# Nanobody substitutions against a STAS/SEC14 domain-containing protein

The target is a STAS/SEC14 domain-containing protein from Hymenobacteraceae.

Target sequence: MNIFHNSFIKLDYEPTTDVLSVNMPTVNVVNMSEVKHTLEIIVEHVRSYDVKRLLVDARKTEIEIDEDIYTAIVSEFSRSLMATRLQKVARIVSSSTVRENVVKKVYGENKLTLEFKNFTDIAPAMEWLVQRER

Starting nanobody, numbered sequentially along the chain: QVQLVESGGGLVQAGASLRLSCAASGSGLDSILALFGWYRQAPGKQRELVAAILARSGSTNYADSVKGRFTISRDRAKNMVYLQMNSLKPEDTAVYYCNFDGDFFKSGRESWGQGTQVTVSS

The predicted pose of the binder on its target:
């Protein structure tokens, strides 16, 4: 179910699996204010819907800013998600590993209680997100 | 918390140049995510981004309509942001606003100047 959209993103929430899905936009200097705003919107929807599982589709995301700036964006976003009840984040990435290692490093350094995993395809990401743990 | 004051607008003929200035004051002007921008709004149109510059790195970007004609720059020591506008066209007629966009997840993240009118006659 679409619960939010603008020119940058679309948020789809599936209540039966408790999965919020987002397609991440390209990041550059021109759109960075909108990207910051977009990340705030995602966190607010995670909080207000009490979302437990987040699917981030970054396959079409281009990063056109310096790595240290991108790391700062990802760090603030991950820190804000930790203040919610979110439990799992699945990220779908392209075959380019350089910028995706920034996200993995940030999640590792923050000693997150939520689970984070990268995937290259949506089906295995969804399977992992919805699996139950005992 | 961040205050911005624009100056340098005016009436010019097509093909002329103008330089807009934005004086910034306050805290956080050099944070790693701090971004300065020039926006413009023509009568009956939505406000649009013209140019942006990252405060710390100095990386810039421009709207397609102004590439090659406009240059954004920053004097970090004076906390001044400039927009050099060359080869002005009647289509560039608008109120130009300086913008600051700071850190995430804080109230008052964006600040706007009062705007300065640029009018380009044909």
């Amino acid at each position: 179910m679409n619960i939010f959209h603008n020119s940058f993103i679309k948020l789809d929430y599936e209540p039966t699996t408790d999965v919020l899905s987002v397609n991440m936009p390209t990041v550059n200097v021109v759109n960075m204010s909108e990207v910051k705003h977009t990340l705030e919107i995602i966190v607010e929807h995670v909080r207000s819907y009490d979302v437990k599982r987040l699917l981030v589709d970054a396959r079409k995301t281009e990063i056109e800013i310096d790595e240290d700036i991108y790391t700062a964006i990802v760090s603030e976003f991950s820190r804000s998600l930790m203040a919610t009840r979110l439990q799992k984040v699945a990220r779908i990435v392209s075959s380019s590993t350089v910028r995706e290692n920034v996200v993995k490093k940030v999640y590792g350094e923050n000693k997150l209680t939520l689970e984070f995993k990268n995937f290259t395809d949506i089906a295995p990401a969804m399977e992992w997100l919805v699996q139950r743990e005992r | 918390q961040v205050q911005l004051v624009e100056s340098g607008g005016g009436l010019v003929q097509a093909g002329a140049s103008l330089r807009l200035s934005c004086a910034a004051s306050g805290s956080g002007l050099d944070s790693i995510l701090a971004l300065f921008g020039w926006y413009r709004q023509a009568p009956g149109k939505q406000r649009e981004l013209v140019a942006a510059i990252l405060a710390r790195s100095g990386s810039t970007n421009y709207a397609d309509s102004v590439k090659g004609r406009f240059t954004i720059s920053r004097d970090r020591a004076k906390n001044m942001v400039y927009l050099q506008m060359n080869s002005l066209k009647p289509e560039d007629t608008a109120v130009y606003y300086c913008n600051f966009d700071g850190d995430f997840f804080k109230s008052g993240r964006e600040s706007w100047g009062q705007g300065t009118q640029v009018t380009v006659s044909s």

All structures and binding outcomes here are computed predictions, not measurements.

## D101E

The D101E variant is predicted to leave the binder less able to bind than the starting design, the initial baseline. In CDR3, D101 hydrogen-bonds to and rests against target S33, and makes a backbone hydrogen bond with target K36. Glutamate keeps the charge, yet the variant has no reliable placement on the target, suggesting that side-chain length matters here.

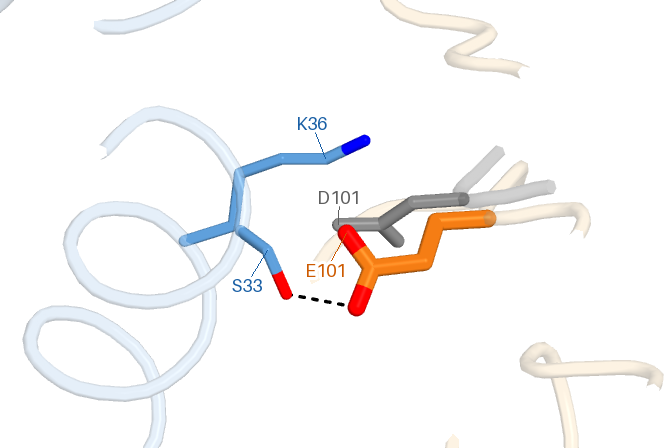
D101E beside target S33 and K36, with the old side chain gray, the new one orange and target residues blue. Here and below, any dashes link polar atoms that lie close in one sampled model; the text follows the consensus of the predictions, so the two can differ.

## N61D+F104A

N61D+F104A: a worse predicted binder. In the baseline, N61 of CDR2 lies against target loop residues V29 and V30, while F104 of CDR3 meets target K36, L39, I73 and E76. The variant's binding mode is uncertain. A charge beside two valines could be costly, as could removing a large ring, but the effects cannot be separated.

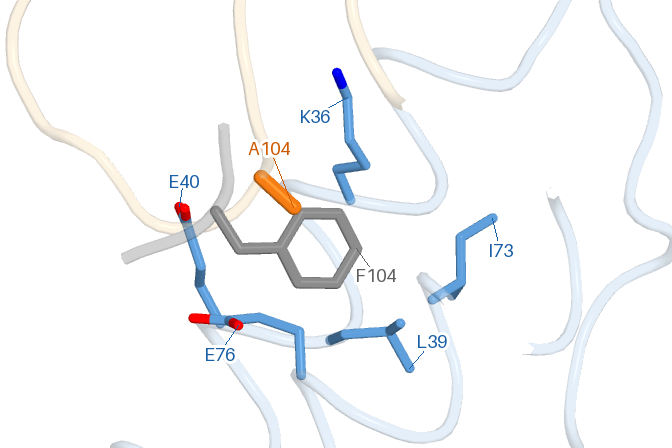
F104A with target K36, L39, E40, I73 and E76.

## L33D

For L33D, the computed binding result is a large loss relative to the baseline. L33 of CDR1 covers target A72 and I73 and shares a backbone hydrogen bond with target K36. No dependable complex emerges with aspartate, which may be too short and polar for this hydrophobic patch.

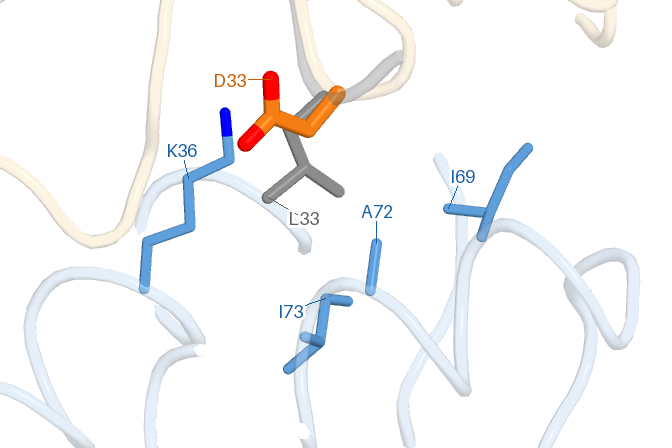
L33D overlaid on the baseline pose, near target K36, I69, A72 and I73.

## F105N

The F105N variant is expected to lose affinity. F105 of CDR3 lies across target helix residues L39, E40, V43, E76, F77 and S80, with a backbone hydrogen bond to E40. With asparagine the binder's position becomes uncertain, plausibly because a small amide cannot fill the largely nonpolar space that the ring occupies.

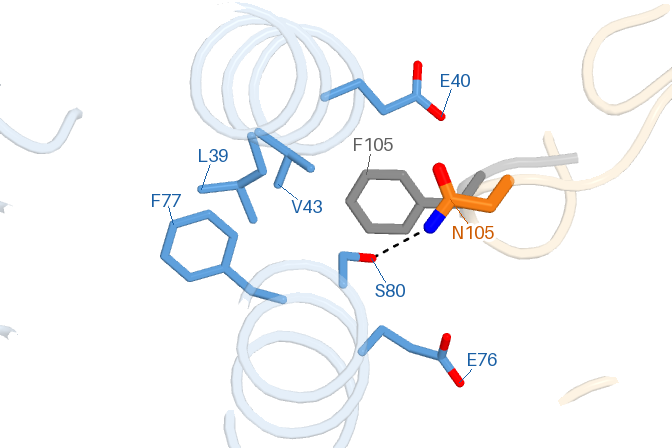
F105N among target L39, E40, V43, E76, F77 and S80.

## F105N+R109H

Predicted affinity after F105N+R109H stands far below that of the baseline. Besides the F105 ring, this variant gives up the CDR3 arginine that forms a salt bridge with target E40, and it has no clear binding mode. The drop exceeds that of F105N alone, suggesting an added cost from the shorter, mostly neutral histidine.

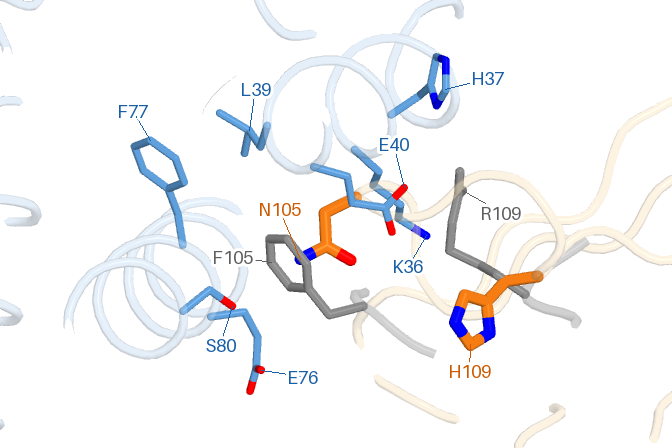
F105N+R109H overlaid on the baseline pose, with target residues including K36, L39, E40 and F77.

## A52V

Relative to the baseline, A52V makes the modelled interaction stronger. A52 of CDR2 only grazes target V29, whereas valine packs against it. The two added methyl groups probably close a small gap and bury more hydrophobic surface on the target loop. This variant becomes the baseline.

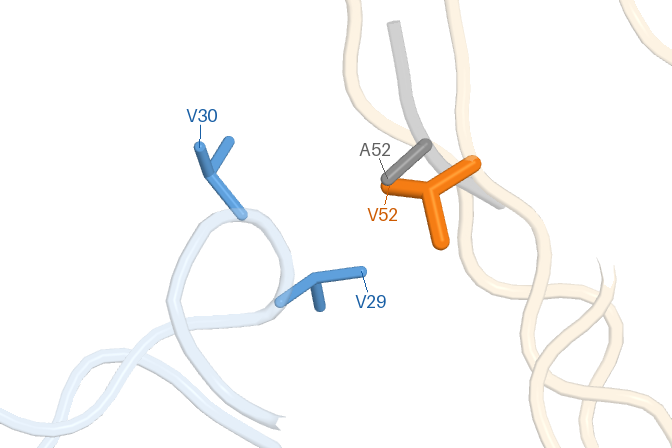
A52V beside target V29 and V30.

## D101L+R109H

The D101L+R109H variant is predicted to leave the binder far less able to bind. In the new baseline, binder D101 also forms a salt bridge with target K36, while binder R109 pairs with target E40 despite lying near the like charge of K36. The variant cannot be placed reliably, and removing both charged partners is a likely cause.

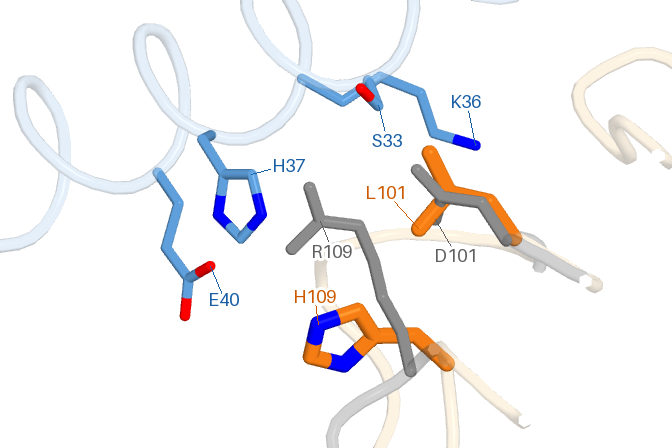
D101L+R109H with target S33, K36, H37 and E40.

## R109Y

R109Y: a much worse binder in the prediction. Tyrosine removes the positive charge near target K36, but it cannot form a salt bridge with target E40, and no well-defined complex results. The attraction to E40 appears to outweigh any repulsion from K36.

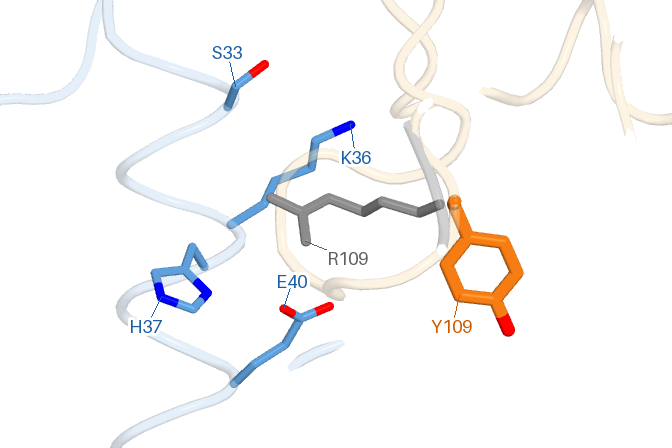
R109Y overlaid on the baseline pose, near target S33, K36, H37 and E40.

## L33F+D101N+K106D+R109D

Computed binding for L33F+D101N+K106D+R109D shows a large loss against the baseline. The substitutions enlarge the side chain against target A72 and I73, neutralize the partner of target K36, and put acids at two CDR3 positions near target E40, which K106 brushes and R109 pairs with. The new contacts are uncertain. Repulsion from E40 is plausible, though no single substitution can be blamed.

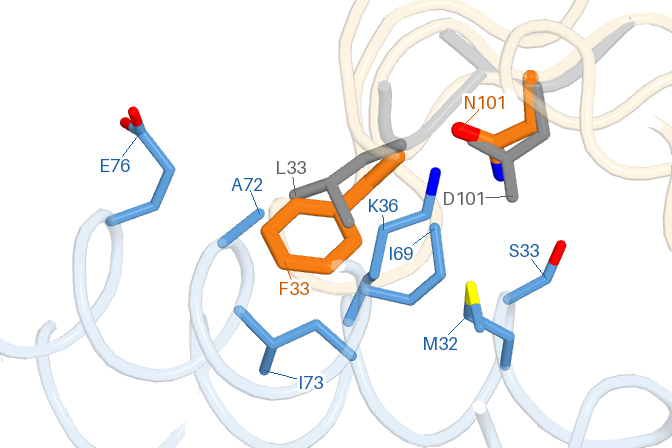
L33F+D101N overlaid on the baseline pose, with target residues including S33, K36, A72 and I73.

## L54I+F104I

The L54I+F104I variant is expected to gain affinity. In CDR2, position 54 trades target M32 for V29 and keeps I69. In CDR3, I104 retains the ring's contacts with target K36, L39 and E76 and adds E40, while binder R109 now also rests against K36. An aromatic ring thus seems unnecessary at 104, although either isoleucine could supply the gain. Both join A52V in the baseline.

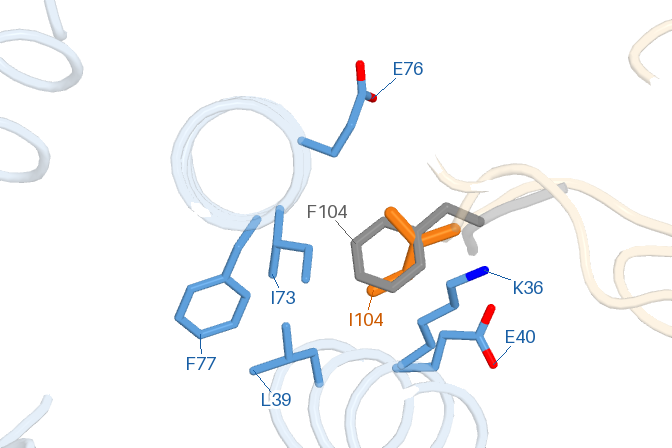
F104I among target K36, L39, E40, I73, E76 and F77.

## L33E

Modelled affinity after L33E stands far below that of the baseline. The leucine covering target A72 and I73 gives way to a charged side chain, and the binder has no settled placement. This resembles L33D and suggests that, in this background, an acid is poorly accommodated on that patch.

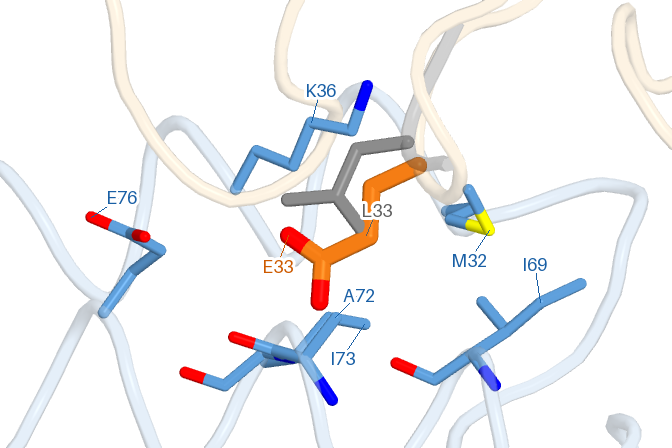
L33E overlaid on the baseline pose, near target K36, A72, I73 and E76.

## N61A

Relative to the baseline, N61A strengthens the predicted interaction. Asparagine and alanine both lie against target V29 and V30, so the contacts alone do not explain the gain. A small nonpolar group may suit the valines better than an amide that prefers water. N61A is carried forward.

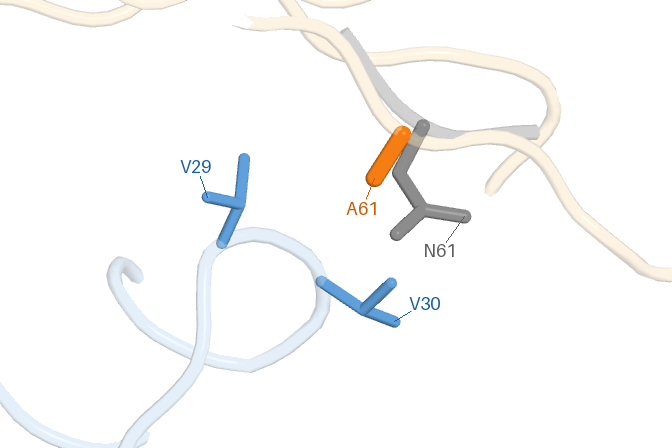
N61A beside target V29 and V30.

## L33E on the N61A baseline

With A61 in place, L33E is predicted to leave the binder far less able to bind. Binder L33 still covers target A72 and I73 and keeps its backbone hydrogen bond with K36, while the glutamate variant again lacks a reliable binding mode. The CDR2 improvement does not appear to offset the cost.

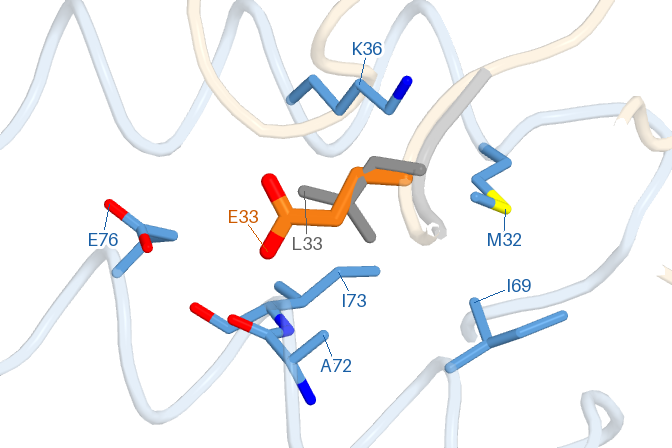
L33E overlaid on the baseline pose, with target M32, K36, I69, A72, I73 and E76.

## L33E+T60S+I104V+K106S

L33E+T60S+I104V+K106S: a better predicted binder. Here E33 keeps leucine's contacts with target A72 and I73 and the backbone hydrogen bond with K36. Binder I104 touches only target K36 and E76 in the baseline, whereas V104 also reaches E40 and I73. The serines at 60 in CDR2 and 106 in CDR3 give up glancing contacts with target V29 and E40, respectively. Binder I32 also loses target A72, and binder D101 its backbone hydrogen bond with K36.

The contacts do not explain why glutamate is now tolerated. The accompanying substitutions may let the loops settle differently, but none is tested alone. All four enter the baseline.

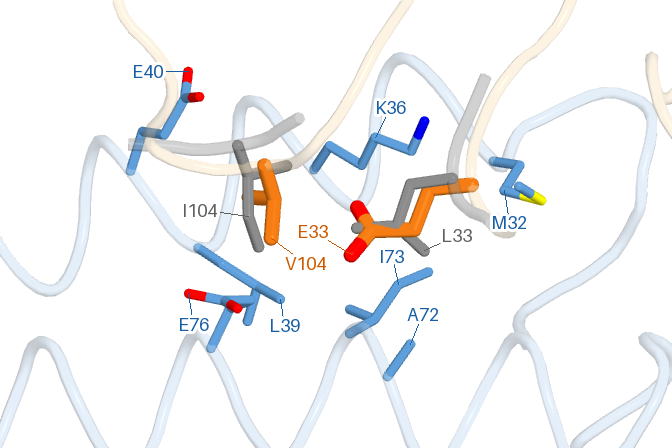
L33E+I104V with target residues including K36, E40, A72, I73 and E76.

## D101E+F105S

For D101E+F105S, the predicted binding result is a large loss relative to the baseline. The variant lengthens the acid that engages target S33 and K36 and removes the ring lying against target L39, V43 and F77. No trustworthy complex results, in keeping with the separate losses from D101E and F105N.

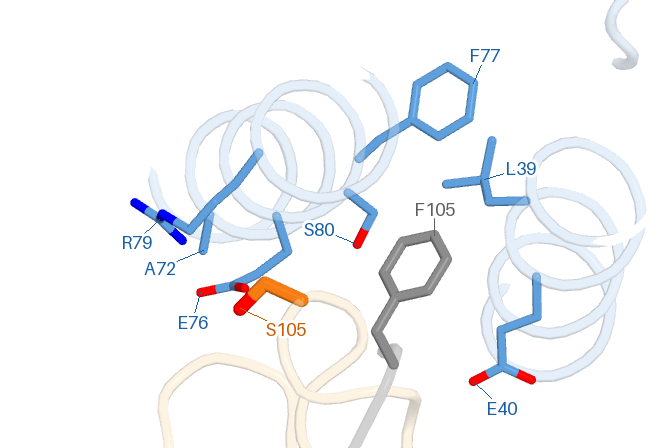
F105S overlaid on the baseline pose, near target L39, E40, E76, F77 and S80.

## G102T

The G102T variant is expected to lose much affinity. G102 of CDR3 makes a backbone hydrogen bond with target K36, and with threonine the binder's placement is unresolved. A branched side chain may crowd this close approach or disfavor a backbone shape that glycine allows.

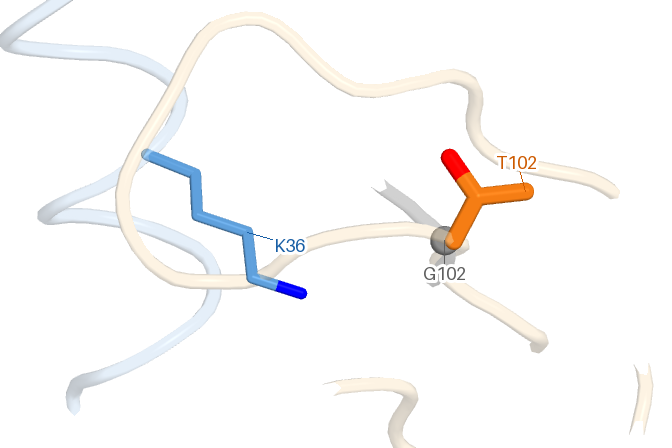
G102T overlaid on the baseline pose, beside target K36.

## L33E+A52V+L54I+T60S+N61A+F104V+K106S

The best design carries these seven substitutions. It is predicted to bind far better than the start, and its interface is modelled with confidence.

Final sequence: QVQLVESGGGLVQAGASLRLSCAASGSGLDSIEALFGWYRQAPGKQRELVAVIIARSGSSAYADSVKGRFTISRDRAKNMVYLQMNSLKPEDTAVYYCNFDGDVFSSGRESWGQGTQVTVSS

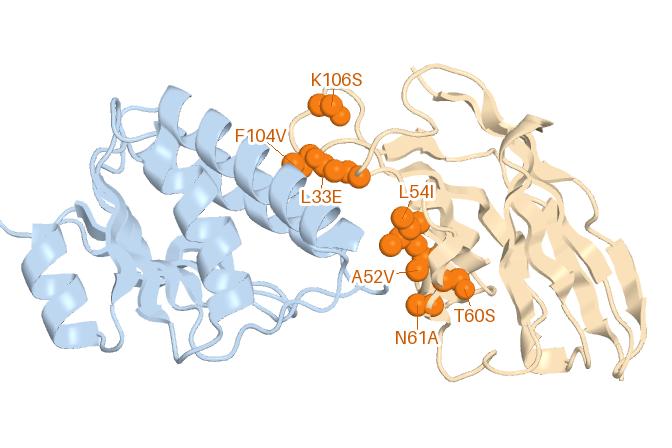
The whole final complex, with the target pale blue, the binder pale orange and side chains that differ from the start as orange spheres.

## What the predictions favor

On the target's helices, the predictions favor a CDR3 with a large hydrophobic ring at 105 against target L39, V43 and F77, a short acid at 101 for target S33 and K36, glycine at 102, and arginine at 109 opposite target E40. Position 104 accepts isoleucine or valine, though both appear only alongside other substitutions.

At the target's V29 and V30 loop, they favor compact nonpolar side chains in CDR2. Valine at 52 and alanine at 61 each help alone, while binder I54 and framework L49 also touch this loop. In CDR1, position 33 covers target A72 and I73. Leucine does so across several backgrounds, whereas glutamate is favored only together with T60S+I104V+K106S.

The predictions disfavor small polar residues at 105, a longer acid at 101, threonine at 102, an acid introduced alone at 33, and variants that remove the charged partners of target K36 and E40.